The target is the SDR family NAD(P)-dependent oxidoreductase from Bacillus haynesii; its sequence, possibly one domain of the protein, is: MKKAMIIGASFGIGKALAKQLSAAGVEVGLAARRYELLAKLRDDLPGPSYIKKVDTADSERSSILLKELLDEMNWADAVFICSGVGYLEGEMDWSKEKETIDVNVTGFVSCSNVLMEHFIENGRGHLVGISSIAALRGSGGAVTYAASKAFVSNYLKGLRQKVKKLGCDEIAVTEI
The starting binder, a nanobody numbered sequentially along the chain like the target, is: EVQLVESGGGLVQAGGSLRLSCVASGINFEFALLAWYRQPPGNERDWVATILEDATSYADSVKGRFTVSRDNAKNTLYLQMNSLEPEDTATYYCWDMVRRIWGQGTLVTVSS

Computed backbone of the complex, before any changes:
């Protein structure tokens, strides 16, 4: 792994990945909603990095912006899709549920398509998705969040099988 | 010259515990991105657990029973496996994500 894109890089597992990959000598492309957090993270990294303000809730615009980030990086051989949101059940609110679907489902698939197209063109790459469920406060959890992570896990399993059927032996799909 | 060596596997009865070790050599372990995978007999390798700095994550099938940890002074990744079930029978591998290097694996057999 030499160049990785991290989507959702401004906090949590995405921020931790950015720091560890850069310390291991990997060049990183960082995408998230808050540009100022990305700029601060870039300044703290020991190696080369690229940043792009991307909101994966807007899948059409985020696809364009991710392609721009790829062009700035010239290429990537890995992507970590770490973007995700979740709200507790006691906050029943269509706008929060919609945002969860837009980011964790629609946005996830859109990001996967952009990077998979790139990997297929290059004949190699590694797509890594975050399918694990983060603990949320409250009993019963967040219905839409839990469902969205089940979607991600199943999507990644299917994508791995599709890559095998296409004969792309140098492309890996991993959930973590 | 980079190697990952798993150990601590064996035969255990259901409900028992095992602790697996993965010793890394030829790398700066402090900055390694490491994960545990397992391969049940006749199946593909499945993700088990990941550790990044202080952050840990687990597959649903092992959450609450398995704990991943590391000791940087010993260049060692650990997997503590409690409440083992026959379905946990597999060869367990550690994996270096950045270098894409696998260990040779350690066999765990859980009898009913």
């Amino acid at each position: 792994m030499k160049k990785a894109m991290i989507i959702g890089a401004s906090f949590g597992i995405g921020k931790a990945l950015a720091k560890q990959l850069s310390a291991a000598g990997v060049e990183v492309g960082l995408a998230a909603r808050r540009y100022e957090l990305l700029a601060k993270l870039r300044d703290d990294l020991p190696g080369p990095s690229y940043i792009k303000k991307v909101d994966t809730a807007d899948s059409e615009r985020s696809s364009i912006l991710l392609k721009e980030l790829l062009d700035e990086m010239n290429w990537a051989d890995a992507v970590f899709i770490c973007s995700g949101v979740g709200y507790l059940e006691g906050e029943m609110d269509w706008s929060k549920e919609k945002e969860t679907i837009d980011v964790n489902v629609t946005g996830f698939v859109s990001c996967s398509n952009v990077l998979m197209e790139h990997f297929i063109e290059n004949g190699r790459g590694h797509l890594v998705g975050i399918s694990s469920i983060a603990a949320l406060r409250g009993s019963g959890g967040a219905v839409t969040y839990a469902a969205s992570k089940a979607f991600v896990s199943n999507y990644l399993k299917g994508l791995r099988q599709k890559v095998k059927k296409l004969g792309c032996d140098e492309i890996a799909v991993t959930e973590i | 010259e980079v190697q990952l060596v798993e150990s601590g596997g064996g035969l255990v009865q259901a409900g028992g515990s095992l602790r697996l070790s993965c010793v890394a050599s030829g790398i700066n372990f402090e900055f390694a991105l490491l994960a545990w995978y397992r391969q049940p007999p006749g199946n593909e390798r499945d993700w088990v657990a990941t550790i990044l700095e202080d952050a840990t994550s687990y597959a649903d099938s092992v959450k609450g029973r398995f704990t991943v940890s590391r000791d940087n002074a010993k260049n060692t990744l650990y997997l503590q496996m409690n409440s083992l079930e026959p379905e946990d029978t597999a060869t367990y591998y550690c994996w270096d994500m950045v270098r894409r290097i696998w260990g040779q694996g350690t066999l765990v057999t859980v009898s009913s």

Everything said here about structure and binding, including how each variant fares, is a computational prediction, not a measurement.

## L33N + L52E + Y58H + R100Y

What happens when leucines L33 in CDR1 and L52 in CDR2 become asparagine and glutamate, while Y58 in CDR2 becomes histidine and R100 in CDR3 becomes tyrosine? The starting design has no reliable pose, so what the old residues touch is unknown.

Predicted binding is weaker, and the starting design remains the baseline. The variant has no dependable pose either, so contacts cannot explain the drop. One possible cost is that two greasy side chains give way to a polar one and a charged one.

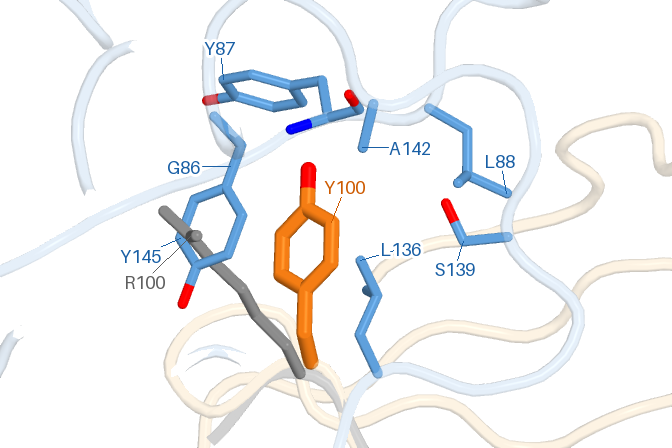
Close-up of R100Y, with the old binder side chain in gray, the new one in orange and target residues G86, Y87, L88, L136, S139, A142 and Y145 in blue. Dashes in these pictures mark polar contacts in a single prediction; only those that persist from model to model count as bonds in the text.

## F31T + L52I + V98I

Can three modest mutations, one in each CDR, give this binder a footing? F31 becomes the smaller, more polar threonine, while L52 and V98 become isoleucine. The old contacts are still unknown.

Computed binding goes up by a large margin, and this variant becomes the new baseline. The model now places the binder with some confidence. T31 rests against the target's A23 and A24, and I52 sits against its A16 and L17. I98 packs against the target's L21, and its backbone hydrogen-bonds with the backbone of M1. Small and greasy side chains plausibly suit this largely nonpolar surface, though the three mutations cannot be ranked.

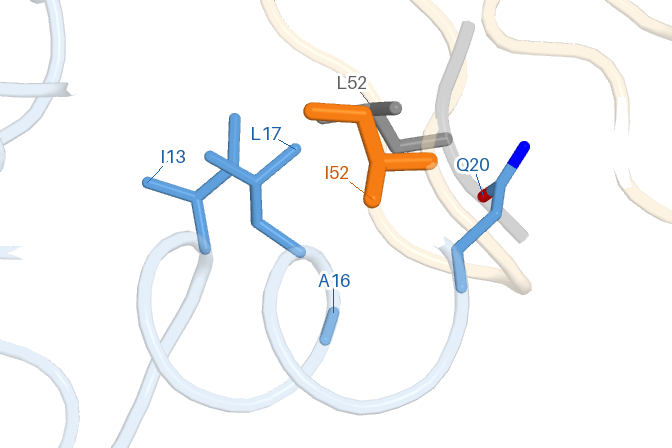
Close-up of L52I beside target residues I13, A16, L17 and Q20.

## T31Y + I98L + R100N

Would a larger ring at 31, a differently shaped greasy chain at 98 and a neutral residue at 100 do better? T31 covers the target's A23 and A24. I98 has its backbone bond to M1 and its packing on L21, while R100 only brushes D77, G125, H126 and E170.

This variant is expected to hurt, so the baseline stays. Y31 keeps A23 but not A24, L98 swaps both old contacts for packing on M1, and N100 touches nothing steadily. Binder E44 gains a salt bridge with the target's R160, and L33 trades F80 for Q20 and L21. However, the backbones of A32 and E53 lose their hydrogen bonds to Q20. Those losses probably outweigh the new salt bridge.

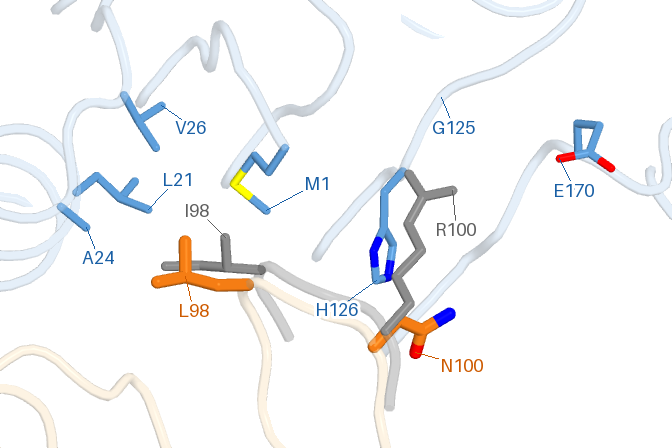
Close-up of I98L and R100N with target residues M1, L21, A24, V26, G125, H126 and E170.

## T31F + A32N + E53H

What if phenylalanine returns at 31, next to asparagine at 32 and with histidine at 53 in CDR2? In the baseline, T31 lies on A23 and A24, and the backbones of A32 and E53 both hydrogen-bond to the target's Q20. E53 also packs against A16 and K19.

The combination is predicted to be severely damaging, and the baseline is unchanged. No trustworthy pose survives. All three side chains differ in size from the ones they replace, and the bulky ring at 31 may fit poorly beside two small alanines, but nothing here separates the mutations.

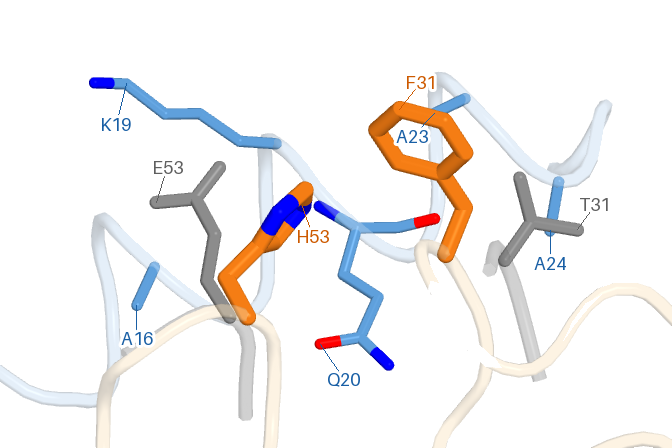
Close-up of T31F and E53H near target residues A16, K19, Q20, A23 and A24.

## T31L + I52L + R100K

Can the interface accept leucine at both 31 and 52, with lysine keeping the positive charge at 100? The old residues are T31 on A23 and A24, I52 on A16 and L17, and R100 in loose contact with D77, G125, H126 and E170.

Predicted binding is weaker, and the baseline holds. L31 now only grazes Q20, L52 moves to I13, and K100 lightly meets M1. S57 gains packing on I176, but E53's backbone bond to Q20 and the salt bridge between binder D60 and target K149 both disappear. Losing these polar links may explain the decline, since leucine is no less greasy than what it replaces.

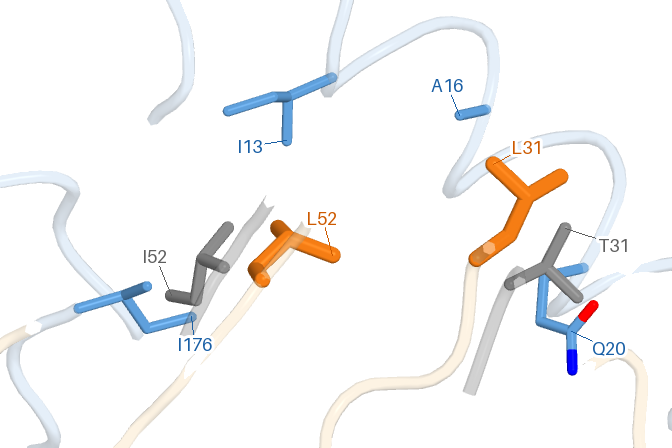
Close-up of I52L and T31L with target residues I13, A16, Q20 and I176.

## L33T + Y58W + I98P + R100H

How much do L33 and I98 matter when they become threonine and proline, alongside tryptophan at 58 and histidine at 100? L33 packs against the target's L17 and F80, and I98 has its M1 backbone bond and L21 contact. Y58 touches S132 lightly, and R100 is loosely placed.

Computed binding goes down sharply, so the baseline is kept. The model finds no dependable pose. Threonine is smaller and more polar than leucine, a likely handicap against L17 and F80, though the other three mutations may share the blame.

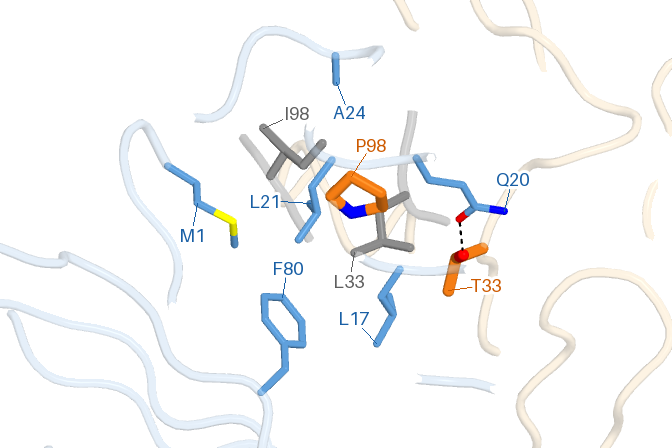
Close-up of I98P and L33T around target residues M1, L17, Q20, L21, A24 and F80.

## L33I + I51F + E53W

Does a near-equivalent swap at 33 leave room for large rings at 51 and 53? L33 lies on L17 and F80. I51 has no steady target contact, while E53 packs on A16 and K19 and bonds to Q20 through its backbone.

This variant is predicted to be highly damaging, and the baseline does not move. The interface can no longer be placed. Isoleucine is as greasy as leucine, so loss of grease at 33 is not the answer. The added bulk at 51 could disturb the loop, but that is only a guess.

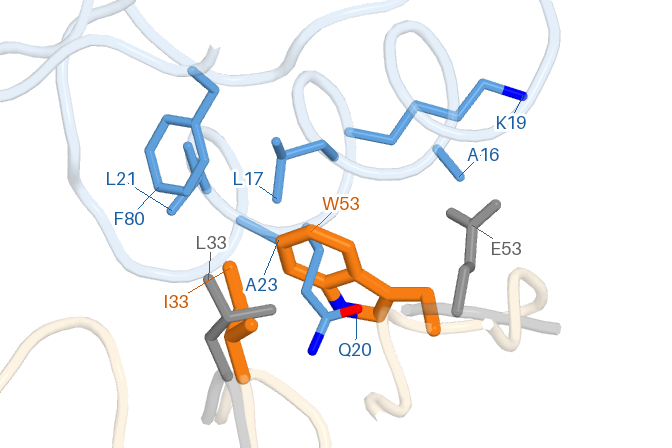
Close-up of E53W and L33I with target residues A16, L17, K19, Q20, L21, A23 and F80.

## A32K + I52L + Y58F + R100K

Could a lysine fit at 32, where A32's backbone hydrogen-bonds to the target's Q20? It comes with leucine for I52, which sits on A16 and L17, phenylalanine for Y58, which grazes S132, and lysine for the loosely held R100.

Predicted binding is far weaker, leaving the baseline in place. Again there is no reliable pose to inspect. Lysine is much larger than alanine and carries a charge, which may upset the close approach at 32, but the effect is not isolated.

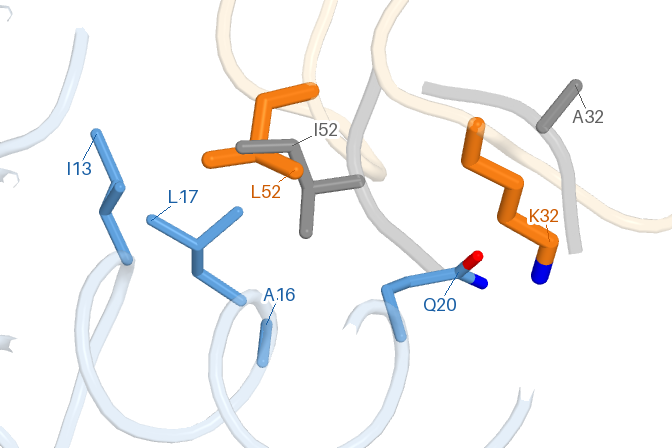
Close-up of I52L and A32K near target residues I13, A16, L17 and Q20.

## T31V + L33Y + A55P + I98L

What do valine at 31, tyrosine at 33, proline at 55 and leucine at 98 do together? T31 covers A23 and A24, L33 covers L17 and F80, and I98 pairs with M1 and packs on L21. A55 has no steady contact.

The set is expected to hurt badly, and the baseline stands. The pose is lost once more. Tyrosine puts a larger, partly polar ring where leucine met a greasy patch, which is one plausible problem among four mutations.

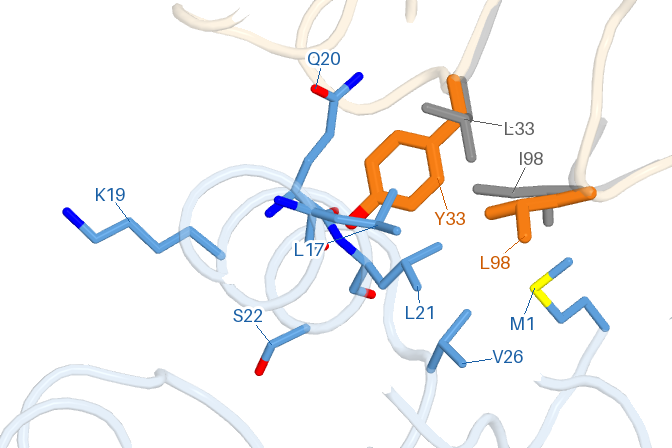
Close-up of L33Y and I98L with target residues M1, L17, K19, Q20, L21, S22 and V26.

## I52E + E53M + S57T + I98V

Can CDR2 swap its greasy and acidic neighbors? I52, on A16 and L17, becomes glutamate, while E53, on A16 and K19 with a backbone bond to Q20, becomes methionine. S57, lightly touching I13 and S132, becomes threonine, and I98 reverts to valine.

Computed binding drops steeply, and the baseline survives. No confident interface remains. A negative charge at 52 probably sits badly against alanine and leucine, though three other mutations came with it.

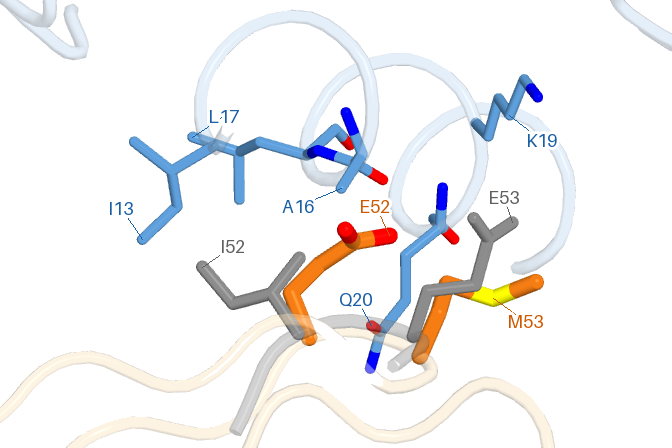
Close-up of I52E and E53M beside target residues I13, A16, L17, K19 and Q20.

## T31Q + A32N + E53F

Do glutamine at 31, asparagine at 32 and phenylalanine at 53 offer a workable mix? They replace T31 on A23 and A24, A32 with its backbone bond to Q20, and E53 with its own backbone bond to Q20 and packing on A16 and K19.

The answer is a heavy predicted loss, so the baseline carries on. The model cannot settle on a pose. Asparagine is bulkier and more polar than alanine and may strain the tight spot at 32, but the contacts cannot single it out.

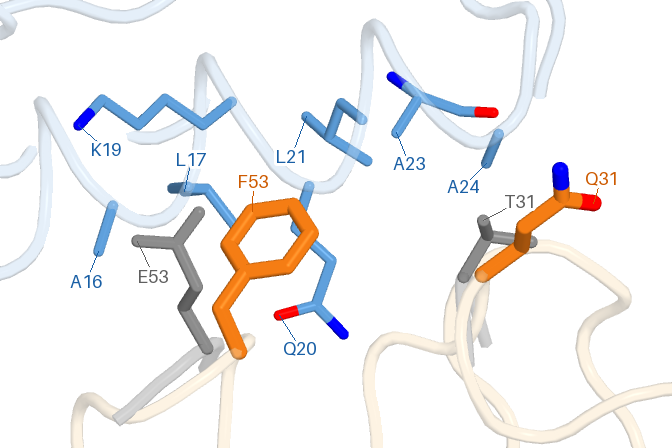
Close-up of E53F and T31Q with target residues A16, L17, K19, Q20, L21, A23 and A24.

## E30K + E53D + D54T + S57L

What if the acidic loops are trimmed and a greasy residue is added at 57? E30 barely reaches the target's Q20, E53 packs on A16 and K19 and bonds to Q20 through its backbone, D54 has no steady contact, and S57 lightly touches I13 and S132.

This variant is predicted to be strongly advantageous and becomes the new baseline. D53 keeps the backbone bond to Q20 but gives up the packing. L57 now packs on I13, while K30 and T54 make no steady contact. Framework W47 loses its packing on E175. Leucine against isoleucine is a good greasy match and may contribute, but the gain belongs to the group.

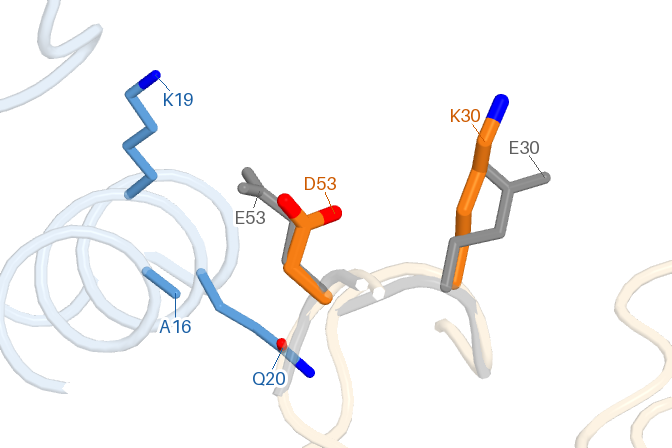
Close-up of E53D and E30K near target residues A16, K19 and Q20.

## T31A + D53Y + A55V

Can more side-chain surface in CDR2 improve on this? T31, on A23 and A24, shrinks to alanine. D53, which bonds to Q20 through its backbone, becomes tyrosine, and A55, which grazes I13, becomes valine.

Predicted binding is weaker, and the baseline remains. A31 keeps both alanines, Y53 keeps the backbone bond and adds A16 and K19, and V55 reaches A16. Elsewhere, D60 loses its salt bridge with K149 and M97 loses its packing on F80. Those losses may outweigh the added contacts.

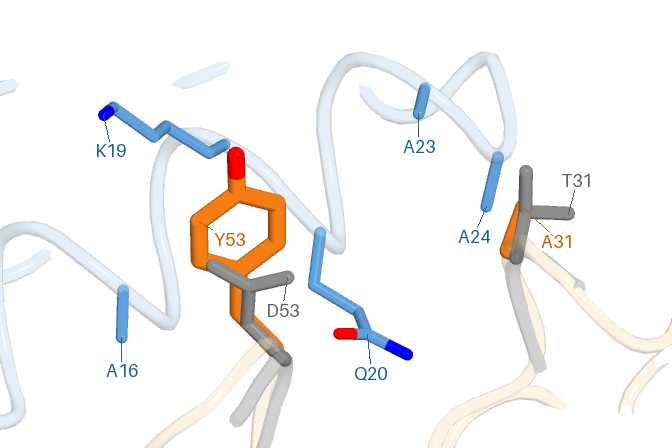
Close-up of T31A and D53Y with target residues A16, K19, Q20, A23 and A24.

## I52V + D53P + L57I + Y58F

Do small changes in shape across CDR2 matter? I52 packs on A16 and L17, D53 bonds to Q20 through its backbone, L57 packs on I13, and Y58 grazes S132. They become valine, proline, isoleucine and phenylalanine.

Computed binding falls a long way, so the baseline persists. V52 meets I13 and L17, P53 packs on A16 and Q20 without the backbone bond, and I57 keeps I13. F58 gains a backbone bond to S132, and E44 gains a salt bridge with R160 and a hydrogen bond to Q161. Yet D60 loses K149. The lost polar links may count, but the contacts do not fully explain so large a drop.

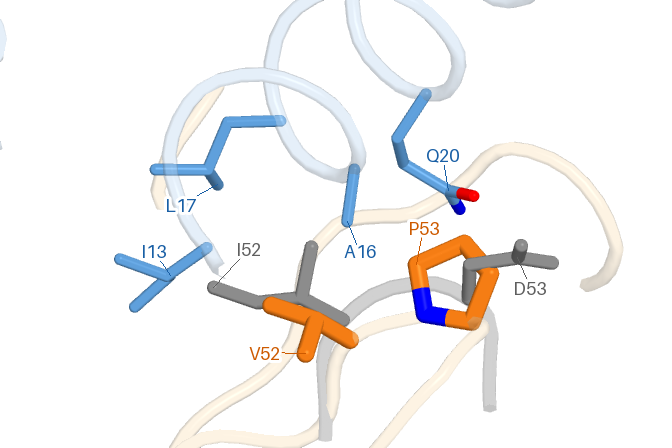
Close-up of I52V and D53P around target residues I13, A16, L17 and Q20.

## L33F + D53N + I98Q

Would a ring at 33, a neutral residue at 53 and a polar one at 98 be accepted? L33 packs on L17 and F80, D53's backbone bonds to Q20, and I98 has its backbone bond with M1 and packs on M1 and L21.

The variant is predicted to be very damaging, and the baseline stays put. F33 keeps L17 but loses F80. N53 keeps its bond, and Q98 keeps the backbone pairing and L21 but no longer packs on M1. Polar glutamine is probably a poorer match here, although so many surviving contacts leave the size of the fall partly unexplained.

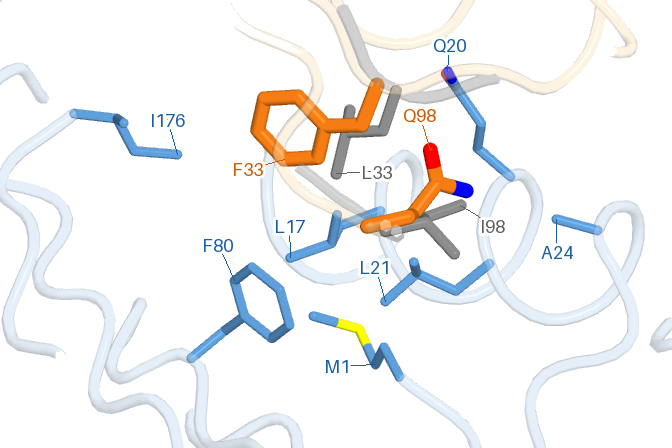
Close-up of L33F and I98Q with target residues M1, L17, Q20, L21, A24, F80 and I176.

## I52R + L57V + I98L

Could a positive charge work at 52, with valine at 57 and leucine at 98? I52 lies on A16 and L17, L57 on I13, and I98 on M1 and L21, with its backbone bonded to M1.

Predicted binding is much weaker, and the baseline is retained. No believable pose is left. Arginine's charge likely finds no partner beside alanine and leucine, though the other two mutations also alter greasy contacts.

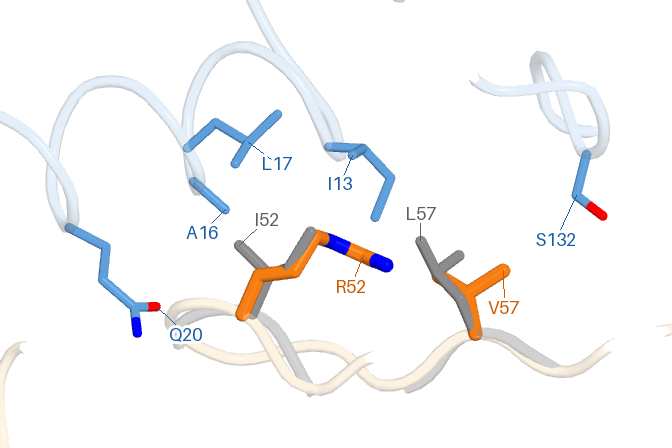
Close-up of I52R and L57V near target residues I13, A16, L17, Q20 and S132.

## T31D + L33H + L57V

Can CDR1 take an acid at 31 and a histidine at 33, with valine at 57? T31 sits on A23 and A24, L33 on L17 and F80, and L57 on I13.

Computed binding goes down drastically, and the baseline is not replaced. The pose is lost. Aspartate and histidine bring charge or polarity to a mostly greasy surface, a plausible but unseparated cause.

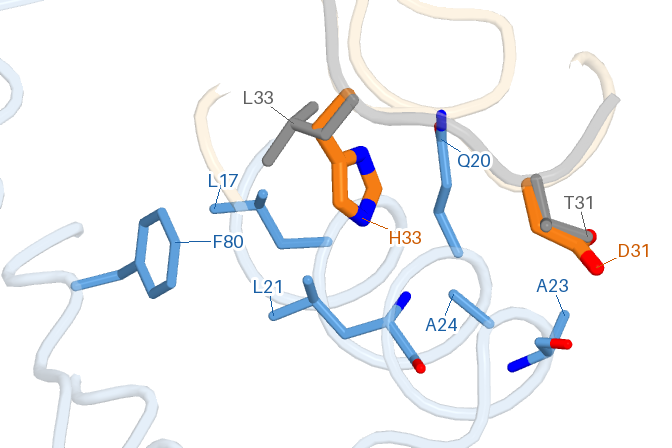
Close-up of L33H and T31D with target residues L17, Q20, L21, A23, A24 and F80.

The best design overall is therefore the starting nanobody with F31T + L52I + V98I and then E30K + E53D + D54T + S57L, whose predicted interface is moderately confident: EVQLVESGGGLVQAGGSLRLSCVASGINFKTALLAWYRQPPGNERDWVATIIDTATLYADSVKGRFTVSRDNAKNTLYLQMNSLEPEDTATYYCWDMIRRIWGQGTLVTVSS

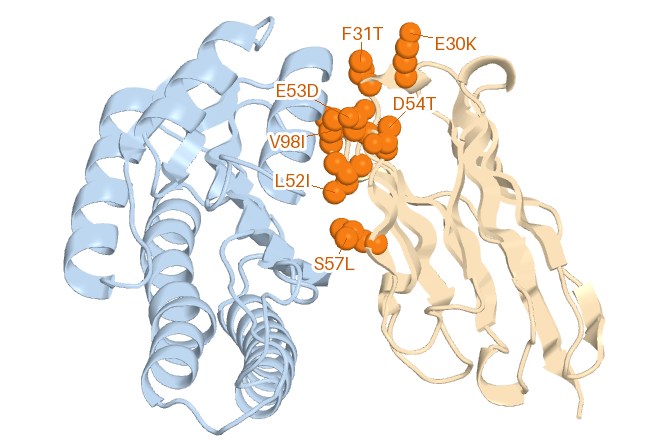
The whole final complex, with the target in pale blue, the binder in pale orange and the side chains that differ from the start as orange spheres.

## What does this target want from a binder?

The predictions favor a greasy core with a few polar anchors. L33 faces the target's L17 and F80, and none of the polar, aromatic or branched replacements tried there comes out ahead. I52 suits A16 and L17; glutamate and arginine both appear in failed variants, so charge is best avoided. L57 meets I13. I98 packs on M1 and L21 while its backbone pairs with M1, and even leucine has not bettered it, so shape seems to matter as well as grease.

At 31, a small side chain seems to suit A23 and A24. Threonine is the best seen, and alanine keeps both contacts, though in a weaker variant. The backbones of A32 and D53 hold Q20. The predictions favor keeping alanine at 32, where lysine and asparagine appear only in failed sets, and aspartate at 53. D60's salt bridge with K149 also looks worth protecting, as it is missing from several weaker variants. By contrast, a new salt bridge from E44 to R160 rescues neither variant that has it.

Because every variant combines mutations, these are leanings rather than proofs for single positions.